# Tuning a nanobody against a RelE/ParE family toxin

The target was a RelE/ParE family toxin from a type II toxin-antitoxin system of Gluconobacter.

Its sequence, possibly one domain of the full protein: MSKLQTVVELPEFIKRVRALMSDDDRMALINMLAAMPDAGISLGGGLRKVRFSREGGGKRGGYRTLYVFGGRQMPLFLLTVFAKNYK

The starting nanobody: ELQLVESGGGLVQAGGSLTVSCAASGFSSDILLSHWSRQAPGKERELVATILGGEPAFYADTVKGRFTISRDNAKNTLYLQMNSLKPEDTAMYYCARIVLSPDDLDYWGQGTQVTVSG

Co-folded model of the target and the binder:
């Protein structure tokens, strides 16, 4: 059976996700990246950015997550998360 | 216009230390993340370190414990302090920034060469 990608939450991600997302939304984001670690747009050097939205969450807005993924032999590191209307 | 200019590269003996700097101009207060990446001859560019909100967020395993990323907001300057340098650290070092924008652009400098002789 295929292994899910190990996901590690870094301190800035933890602070921001607690302020921005429900526990359910947080787990959905983590599960998506564990299953599809290359889902986001590559910014080079393993740095990636992904947009995440829940079904029916349009008015609450979506989120963008910055993370590092250098291959399945190392953890995926969640760096930060912000709302799509962040300025 | 947005500019990133790296400096401080050079030739250094193995075991030595070097600080590279990156001066930024034209950037707004919407900077999300700054980083150093490097590219050795014949290899792909690799992420070295990131800094976010004034705090280091990530170091590559190959540099952890030896390199320190920092930022001076008053000078709008990003630093990479490199200690215990190894020949494997020889590379062009690029600073870069991610800004919040519709284009999701990652802005890069021209790079500064670091050469570590054994």
């Amino acid at each position: 059976m295929s292994k899910l990608q190990t996901v590690v939450e870094l301190p800035e991600f933890i602070k921001r996700v607690r302020a921005l997302m429900s526990d359910d939304d947080r787990m959905a984001l983590i599960n998506m990246l564990a299953a599809m670690p290359d889902a986001g747009i590559s910014l080079g050097g393993g740095l990636r950015k992904v947009r995440f939205s829940r079904e029916g969450g349009g008015k609450r807005g979506g989120y963008r997550t910055l993370y590092v993924f250098g291959g399945r032999q190392m953890p995926l590191f969640l760096l930060t998360v912000f709302a799509k209307n962040y300025k | 216009e947005l500019q990133l200019v790296e400096s401080g590269g050079g030739l250094v003996q193995a075991g030595g230390s070097l600080t590279v700097s990156c001066a930024a101009s034209g950037f707004s207060s919407d900077i999300l993340l700054s980083h150093w990446s490097r590219q050795a001859p014949g290899k792909e560019r690799e992420l070295v370190a990131t800094i976010l909100g004034g705090e280091p967020a990530f170091y590559a395993d190959t540099v952890k414990g030896r390199f320190t990323i920092s930022r001076d907001n008053a000078k709008n300057t990003l630093y990479l302090q490199m200690n215990s340098l190894k020949p494997e650290d020889t590379a062009m070092y690029y600073c870069a920034r991610i800004v919040l924008s519709p284009d999701d652009l990652d802005y890069w400098g021209q790079g500064t060469q670091v050469t570590v002789s054994g």

The site lay mostly on the toxin's strands, where L43, L47, L66, V68, F77, L79 and F82 offered a hydrophobic surface, and K49 and R64 supplied positive charge. Numbering is sequential along each chain and follows no antibody scheme.

In the starting nanobody, CDR1 residues L32, L33 and H35 rested on target F82, L66 and L47, respectively. CDR2 contributed L52 and F58, and CDR3 contributed I98, L100 and D104. The nanobody's own L47, in the framework, shared a backbone hydrogen bond with target G45.

Each variant was built on the current lead, the best design so far, and its mutations were kept only if it became the new lead. All structures, gains, losses and ties described here were computed rather than measured.

## I98K and D106I

Versus the starting design, the I98K, D106I variant was probably the far weaker binder. Nanobody I98 had nestled against target L43, L47 and L66, while D106 only grazed target L43. The variant could not be placed reliably on the toxin, but burying a charged lysine among leucines is a plausible cause.

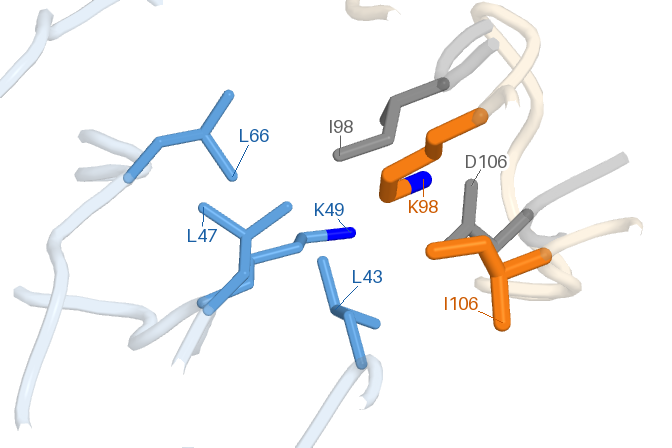
I98K and D106I near target L43, L47, K49 and L66, with old side chains gray, new ones orange and target residues blue. Here and below, any dashes link polar atoms that lie close in one sampled model; the description keeps to bonds found in a majority of the models.

## H35I, F58L and D106P

When H35I, F58L and D106P were introduced, the predicted complex was weaker. Nanobody H35 had leaned on target L47, and F58 had covered target V68, F77 and L79. Leucine may cover that patch less fully, and proline may have strained CDR3, though no dependable structure emerged to show either.

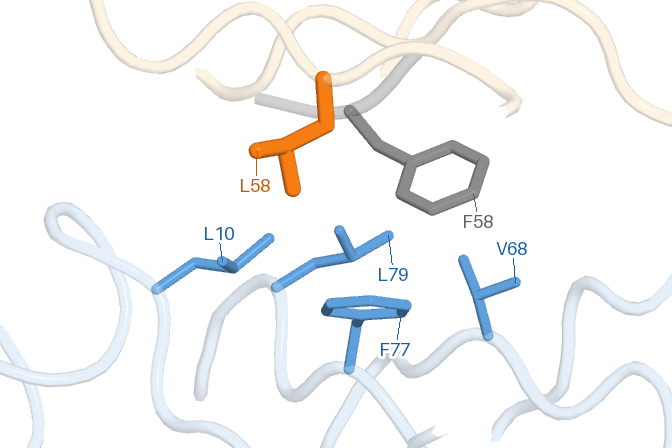
F58L, overlaid on the lead's pose, beside target L10, V68, F77 and L79.

## T50R, S101T and P102E

For T50R, S101T and P102E, the predicted call was worse. The original residues only brushed target L79, R64 and R51, respectively, and the new arrangement was uncertain, so the contacts explain little. A long, charged arginine may have fitted poorly beside target L79.

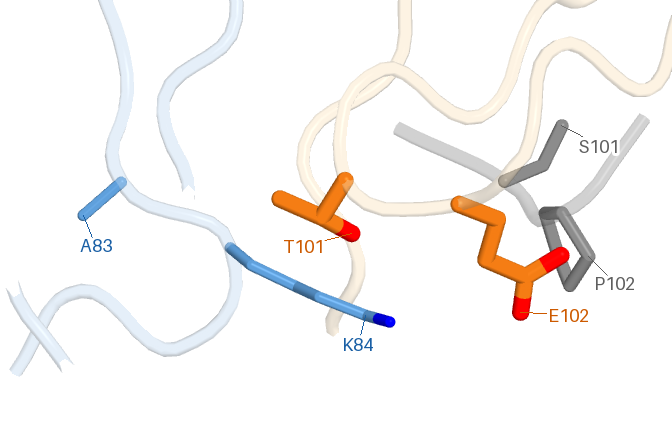
P102E and S101T with target A83 and K84.

## L33I, A57F and L100D

The computed outcome of L33I, A57F and L100D for engagement of the target was a loss. Nanobody L33 had contacted target L66, A57 had skimmed target L10 and L79, and L100 had met target F82. With no clear placement for the variant, altered branching, added bulk and a charge beside an aromatic ring all remained suspects.

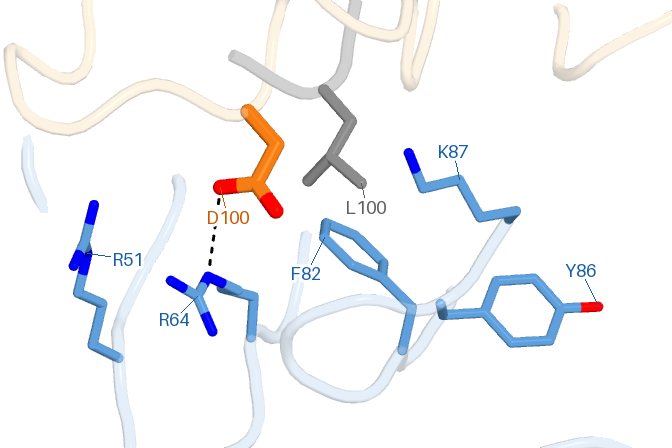
L100D with target R51, R64, F82 and Y86.

## L33V, L100D and D104Q

Following L33V, L100D and D104Q, the complex was expected to be less stable. Nanobody D104 had formed salt bridges with target K49, R51 and R64, which a neutral glutamine cannot reproduce. The leucines facing target L66 and F82 changed too, and the new geometry was unresolved, so the lost salt bridges are only one candidate.

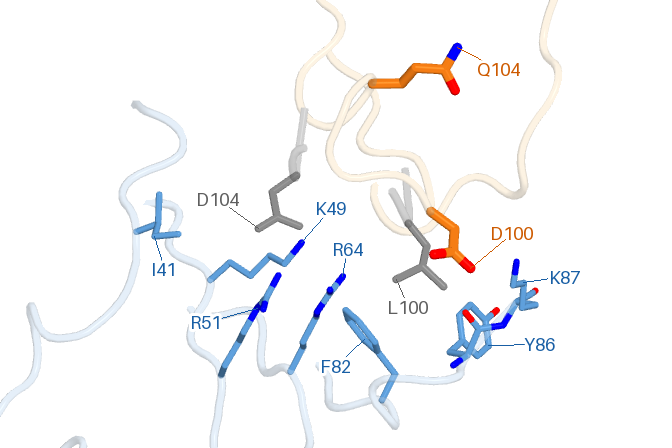
D104Q and L100D, overlaid on the lead's pose, near target K49, R51, R64 and F82.

## L33V and I98K

Versus the current lead, still the starting design, the L33V, I98K variant was probably a much weaker binder. Both original side chains had pressed on target L66. Shortening one and charging the other likely undermined that hydrophobic contact, although the variant had no trustworthy pose.

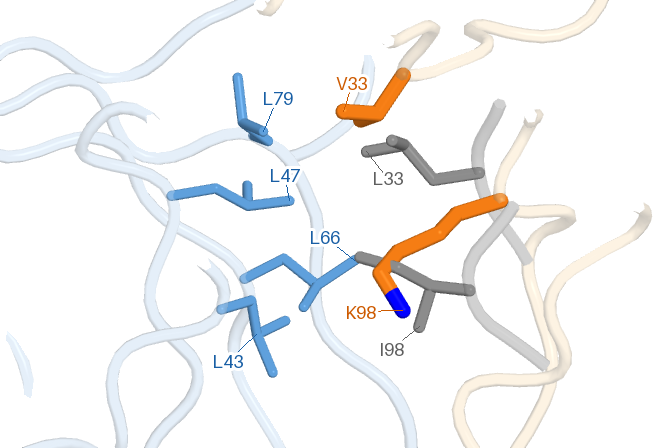
I98K and L33V with target L43, L47, L66 and L79.

## A57T, L100I and D104T

When A57T, L100I and D104T went in, the modelled complex was far weaker. Its contacts could not be assigned. Isoleucine kept a hydrophobic side chain where the nanobody had met target F82, but threonine at 104 removed the charge that had paired with target K49, R51 and R64, arguably the more serious change.

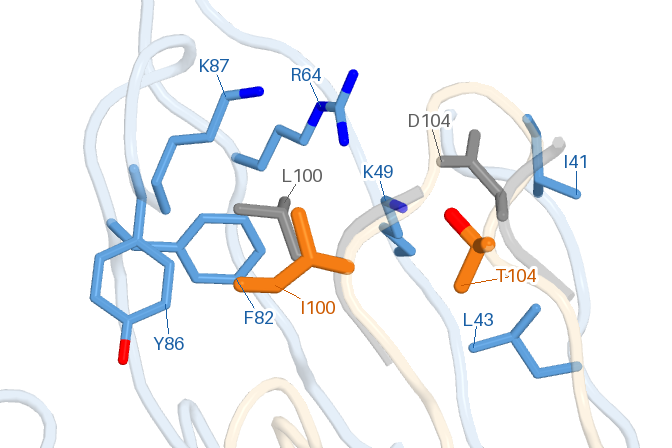
D104T and L100I, overlaid on the lead's pose, near target K49, R64 and F82.

## L52W and I98D

The predicted call on L52W and I98D was far worse. Nanobody L52 had sat against target E12 and T80, where tryptophan may be too large. Aspartate at 98 would have to give up its water to face the target's leucines, with little in return. No reliable structure separated these possibilities.

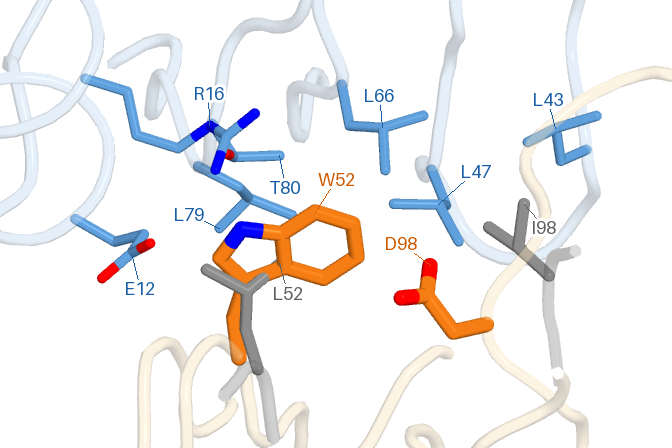
L52W and I98D, overlaid on the lead's pose, near target E12, L43, L47, L66 and T80.

## L32F, I98Q and D104R

The expected outcome of L32F, I98Q and D104R for binding was a large loss. The mutations enlarged the residue on target F82, offered a polar amide to the target's leucines, and reversed the charge facing target K49, R51 and R64. The variant's position was unclear, but repulsion probably contributed.

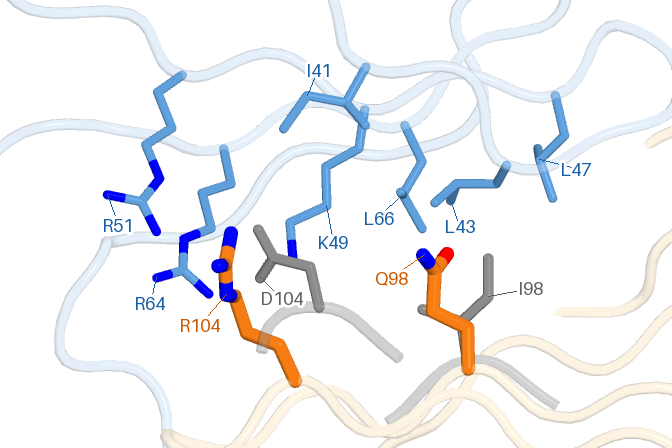
I98Q and D104R, overlaid on the lead's pose, near target L47, K49, R51, R64 and L66.

## L33Y, L52Y and D106H

Following L33Y, L52Y and D106H, the predicted complex was less stable. Tyrosines replaced leucines that had fitted against target L66, E12 and T80, while histidine altered a light touch on target L43. The rigid rings may have crowded the interface, though no well-defined pose supported that guess.

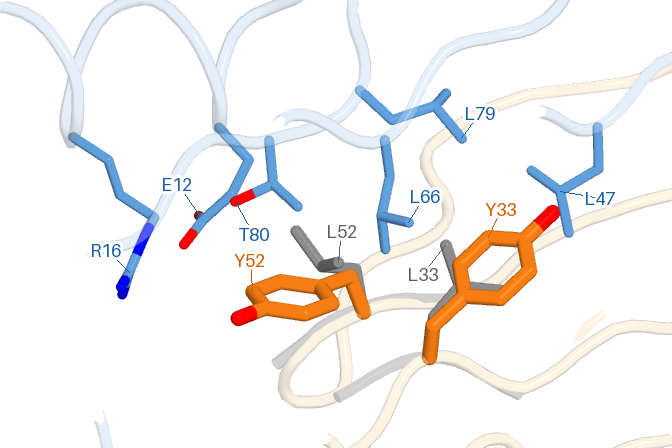
L52Y and L33Y, overlaid on the lead's pose, near target E12, L66, L79 and T80.

## F58R, I98K and D104K

Versus the current lead, the F58R, I98K, D104K variant was predicted to bind far more weakly. Positive charges replaced hydrophobic residues facing target F77 and L66, as well as the aspartate facing the target's basic patch. Each looked chemically mismatched, and no convincing placement emerged.

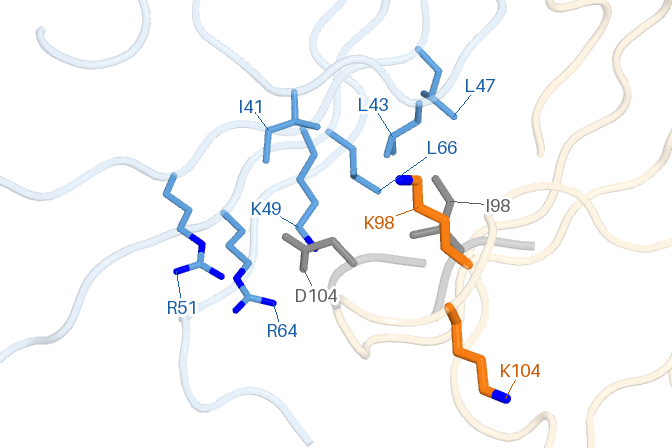
D104K and I98K, overlaid on the lead's pose, near target L47, K49, R51, R64 and L66.

## F58P and P102G

When F58P and P102G were introduced, the computed complex was weaker. Proline could hardly span target V68, F77 and L79 as phenylalanine had, and it also removes a backbone hydrogen-bond donor. Glycine may have loosened CDR3 near target R51. The resulting contacts were uncertain.

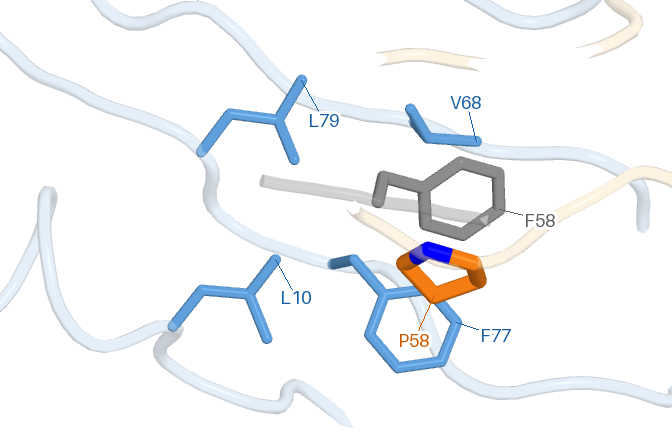
F58P with target L10, V68, F77 and L79.

## L100I and D104T

For L100I and D104T, the predicted call was worse. Again there was no firm pose, and again the loss of nanobody D104's salt bridges was a likely cause. The same pair had fared worse still with A57T, suggesting that threonine at 57 added a cost in that setting.

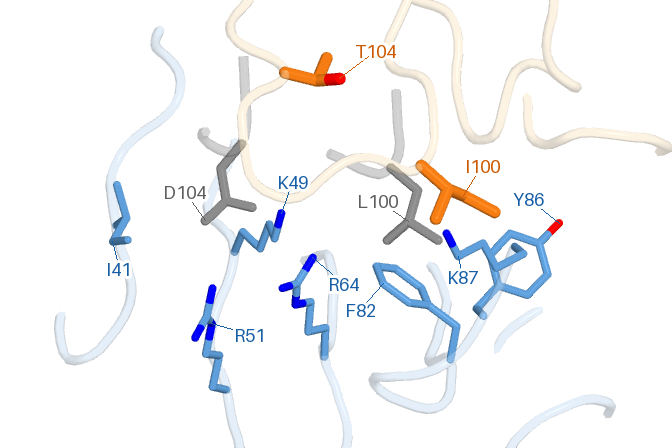
D104T and L100I, overlaid on the lead's pose, near target K49, R51, R64 and F82.

## A57T and V99E

The modelled outcome of A57T and V99E for engagement was essentially no change. Nanobody T57 brushed target L10 and L79 as alanine had, adding only a faint touch on target E12. Position 99 made no lasting contact before or after. Both mutations were seemingly too peripheral to matter here, and the starting design remained the lead.

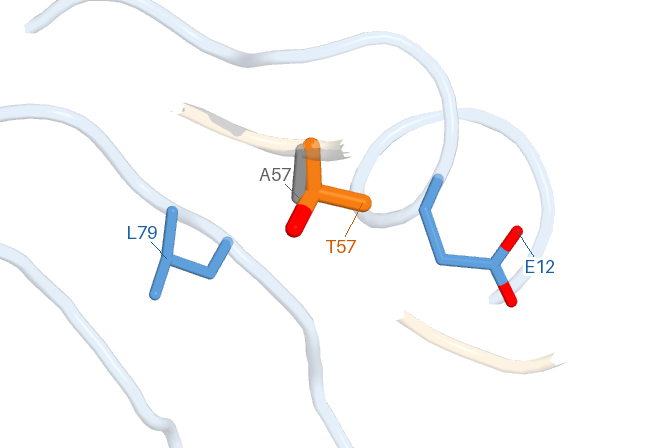
A57T with target E12 and L79.

## L100Q and D106Q

Following L100Q and D106Q, the complex was predicted to be more stable, and this variant became the current lead. Where nanobody D106 had only grazed target L43, Q106 hydrogen-bonded to its backbone. Glutamine reaches farther than aspartate and can donate a hydrogen bond, which may explain the gain, though neither mutation was tested alone.

Nanobody Q100 held no steady contact, but D104 now lay against target F82, the former partner of L100. Nanobody I98 lost its contact with target L43.

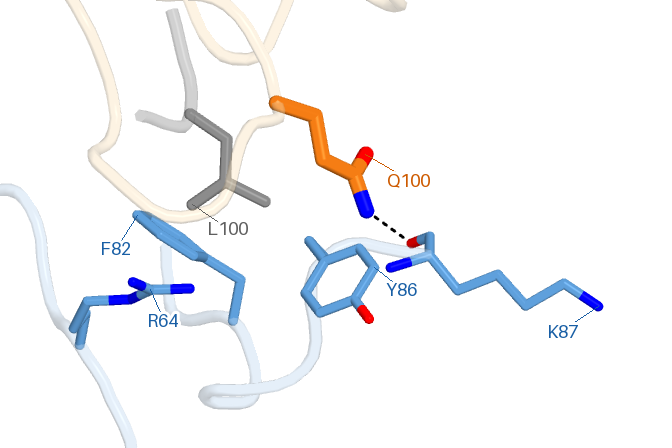
L100Q with target R64, F82, Y86 and K87.

## L33F, I98F and Q106V

Versus the new lead, the L33F, I98F, Q106V variant was probably the far weaker binder. Nanobody position 33 traded target L79 for L47 while keeping L66, and position 98 left target L66 for F82. Nanobody V106 touched target L43 and L47 but could not make glutamine's hydrogen bond.

The whole nanobody shifted. Its L52 and W108 reached target L10 and G44, but its L32 lost target F82, and its L47 lost both target V68 and the backbone bond to target G45. The larger rings may have pushed it out of register.

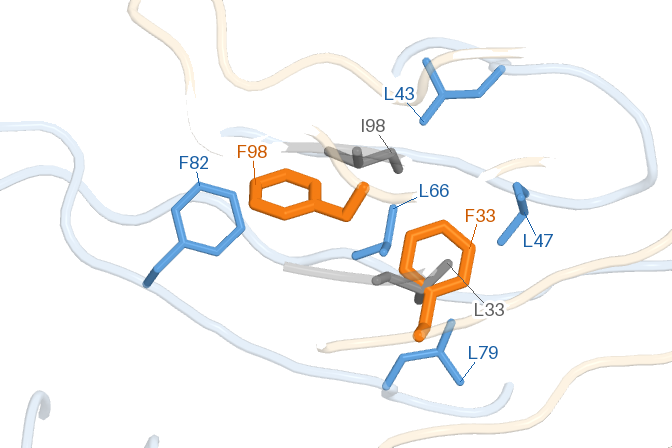
L33F and I98F with target L43, L47, L66, L79 and F82.

## S29F and L32N

When S29F and L32N were introduced, the predicted complex was much weaker. Nanobody position 29 had no steady partner either way. N32, however, gave up leucine's contact with target F82, and nanobody D104 slipped off that ring too. Uncovering target F82 is the likelier explanation, although S29F could have disturbed CDR1.

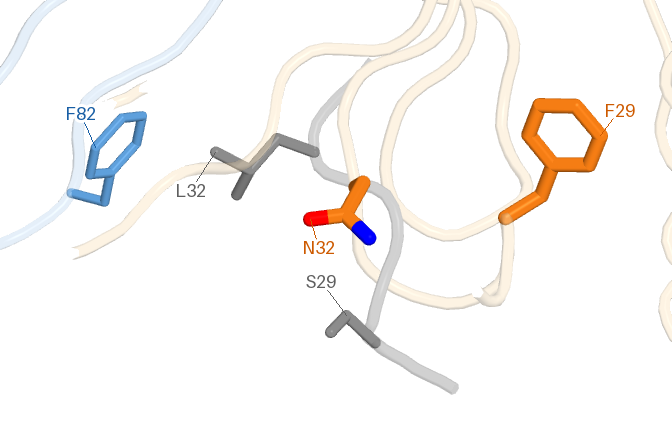
L32N and S29F with target F82.

## I31P, F58W and P102S

The predicted call on I31P, F58W and P102S was better, and all three were kept. Nanobody W58 covered target V68 and F77, as F58 had in the lead, but with a broader ring. Position 31 still had no steady contact. Nanobody S102 only brushed target R64, giving up proline's backbone hydrogen bond to it and a contact with target Y86.

The gains appeared elsewhere: nanobody Q100 settled on target F82 and hydrogen-bonded to the backbone of target A83, while nanobody L47 met target L47. The loops may have seated better, but no single mutation can take the credit.

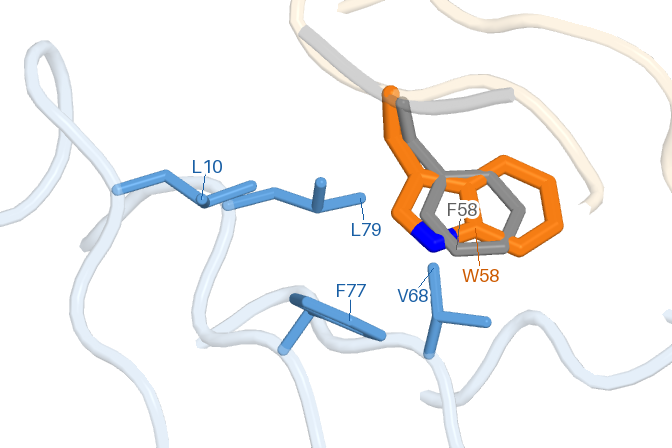
F58W with target L10, V68, F77 and L79.

## The final design: I31P, F58W, L100Q, P102S and D106Q

The best design carried these five mutations and was predicted to bind far better than the start, with moderate confidence in its modelled interface.

Its sequence: ELQLVESGGGLVQAGGSLTVSCAASGFSSDPLLSHWSRQAPGKERELVATILGGEPAWYADTVKGRFTISRDNAKNTLYLQMNSLKPEDTAMYYCARIVQSSDDLQYWGQGTQVTVSG

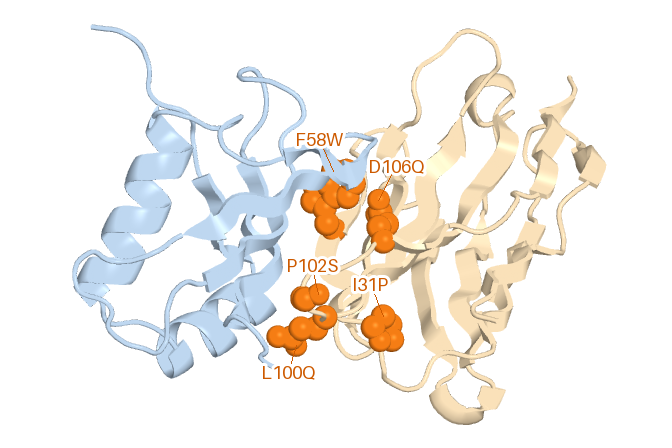
The final complex, with the target pale blue, the nanobody pale orange and side chains that differ from the start as orange spheres.

## What this target wants

The predictions favored medium-sized aliphatic side chains over much of the site: nanobody L32 on target F82, L33 and I98 on target L66, and L52 against target E12, L79 and T80. An aromatic ring suited position 58, over target V68 and F77.

Around that core, they favored an aspartate at nanobody 104, paired with target K49 and R64, and glutamines at 100 and 106, bonded to the backbone of target A83 and L43. The nanobody's backbone took part too, linking its L47 to target G45 and its D103 to target K49.

The predictions disfavored variants with charged or polar residues at nanobody 98, bulky rings at 33, 52 or 98, a nonaromatic residue at 58, or a replacement for L32 or D104. Because mutations always came in groups, these preferences are inferences. Together they point to keeping the hydrophobic fit and the salt bridges intact while adding hydrogen bonds to the target's backbone.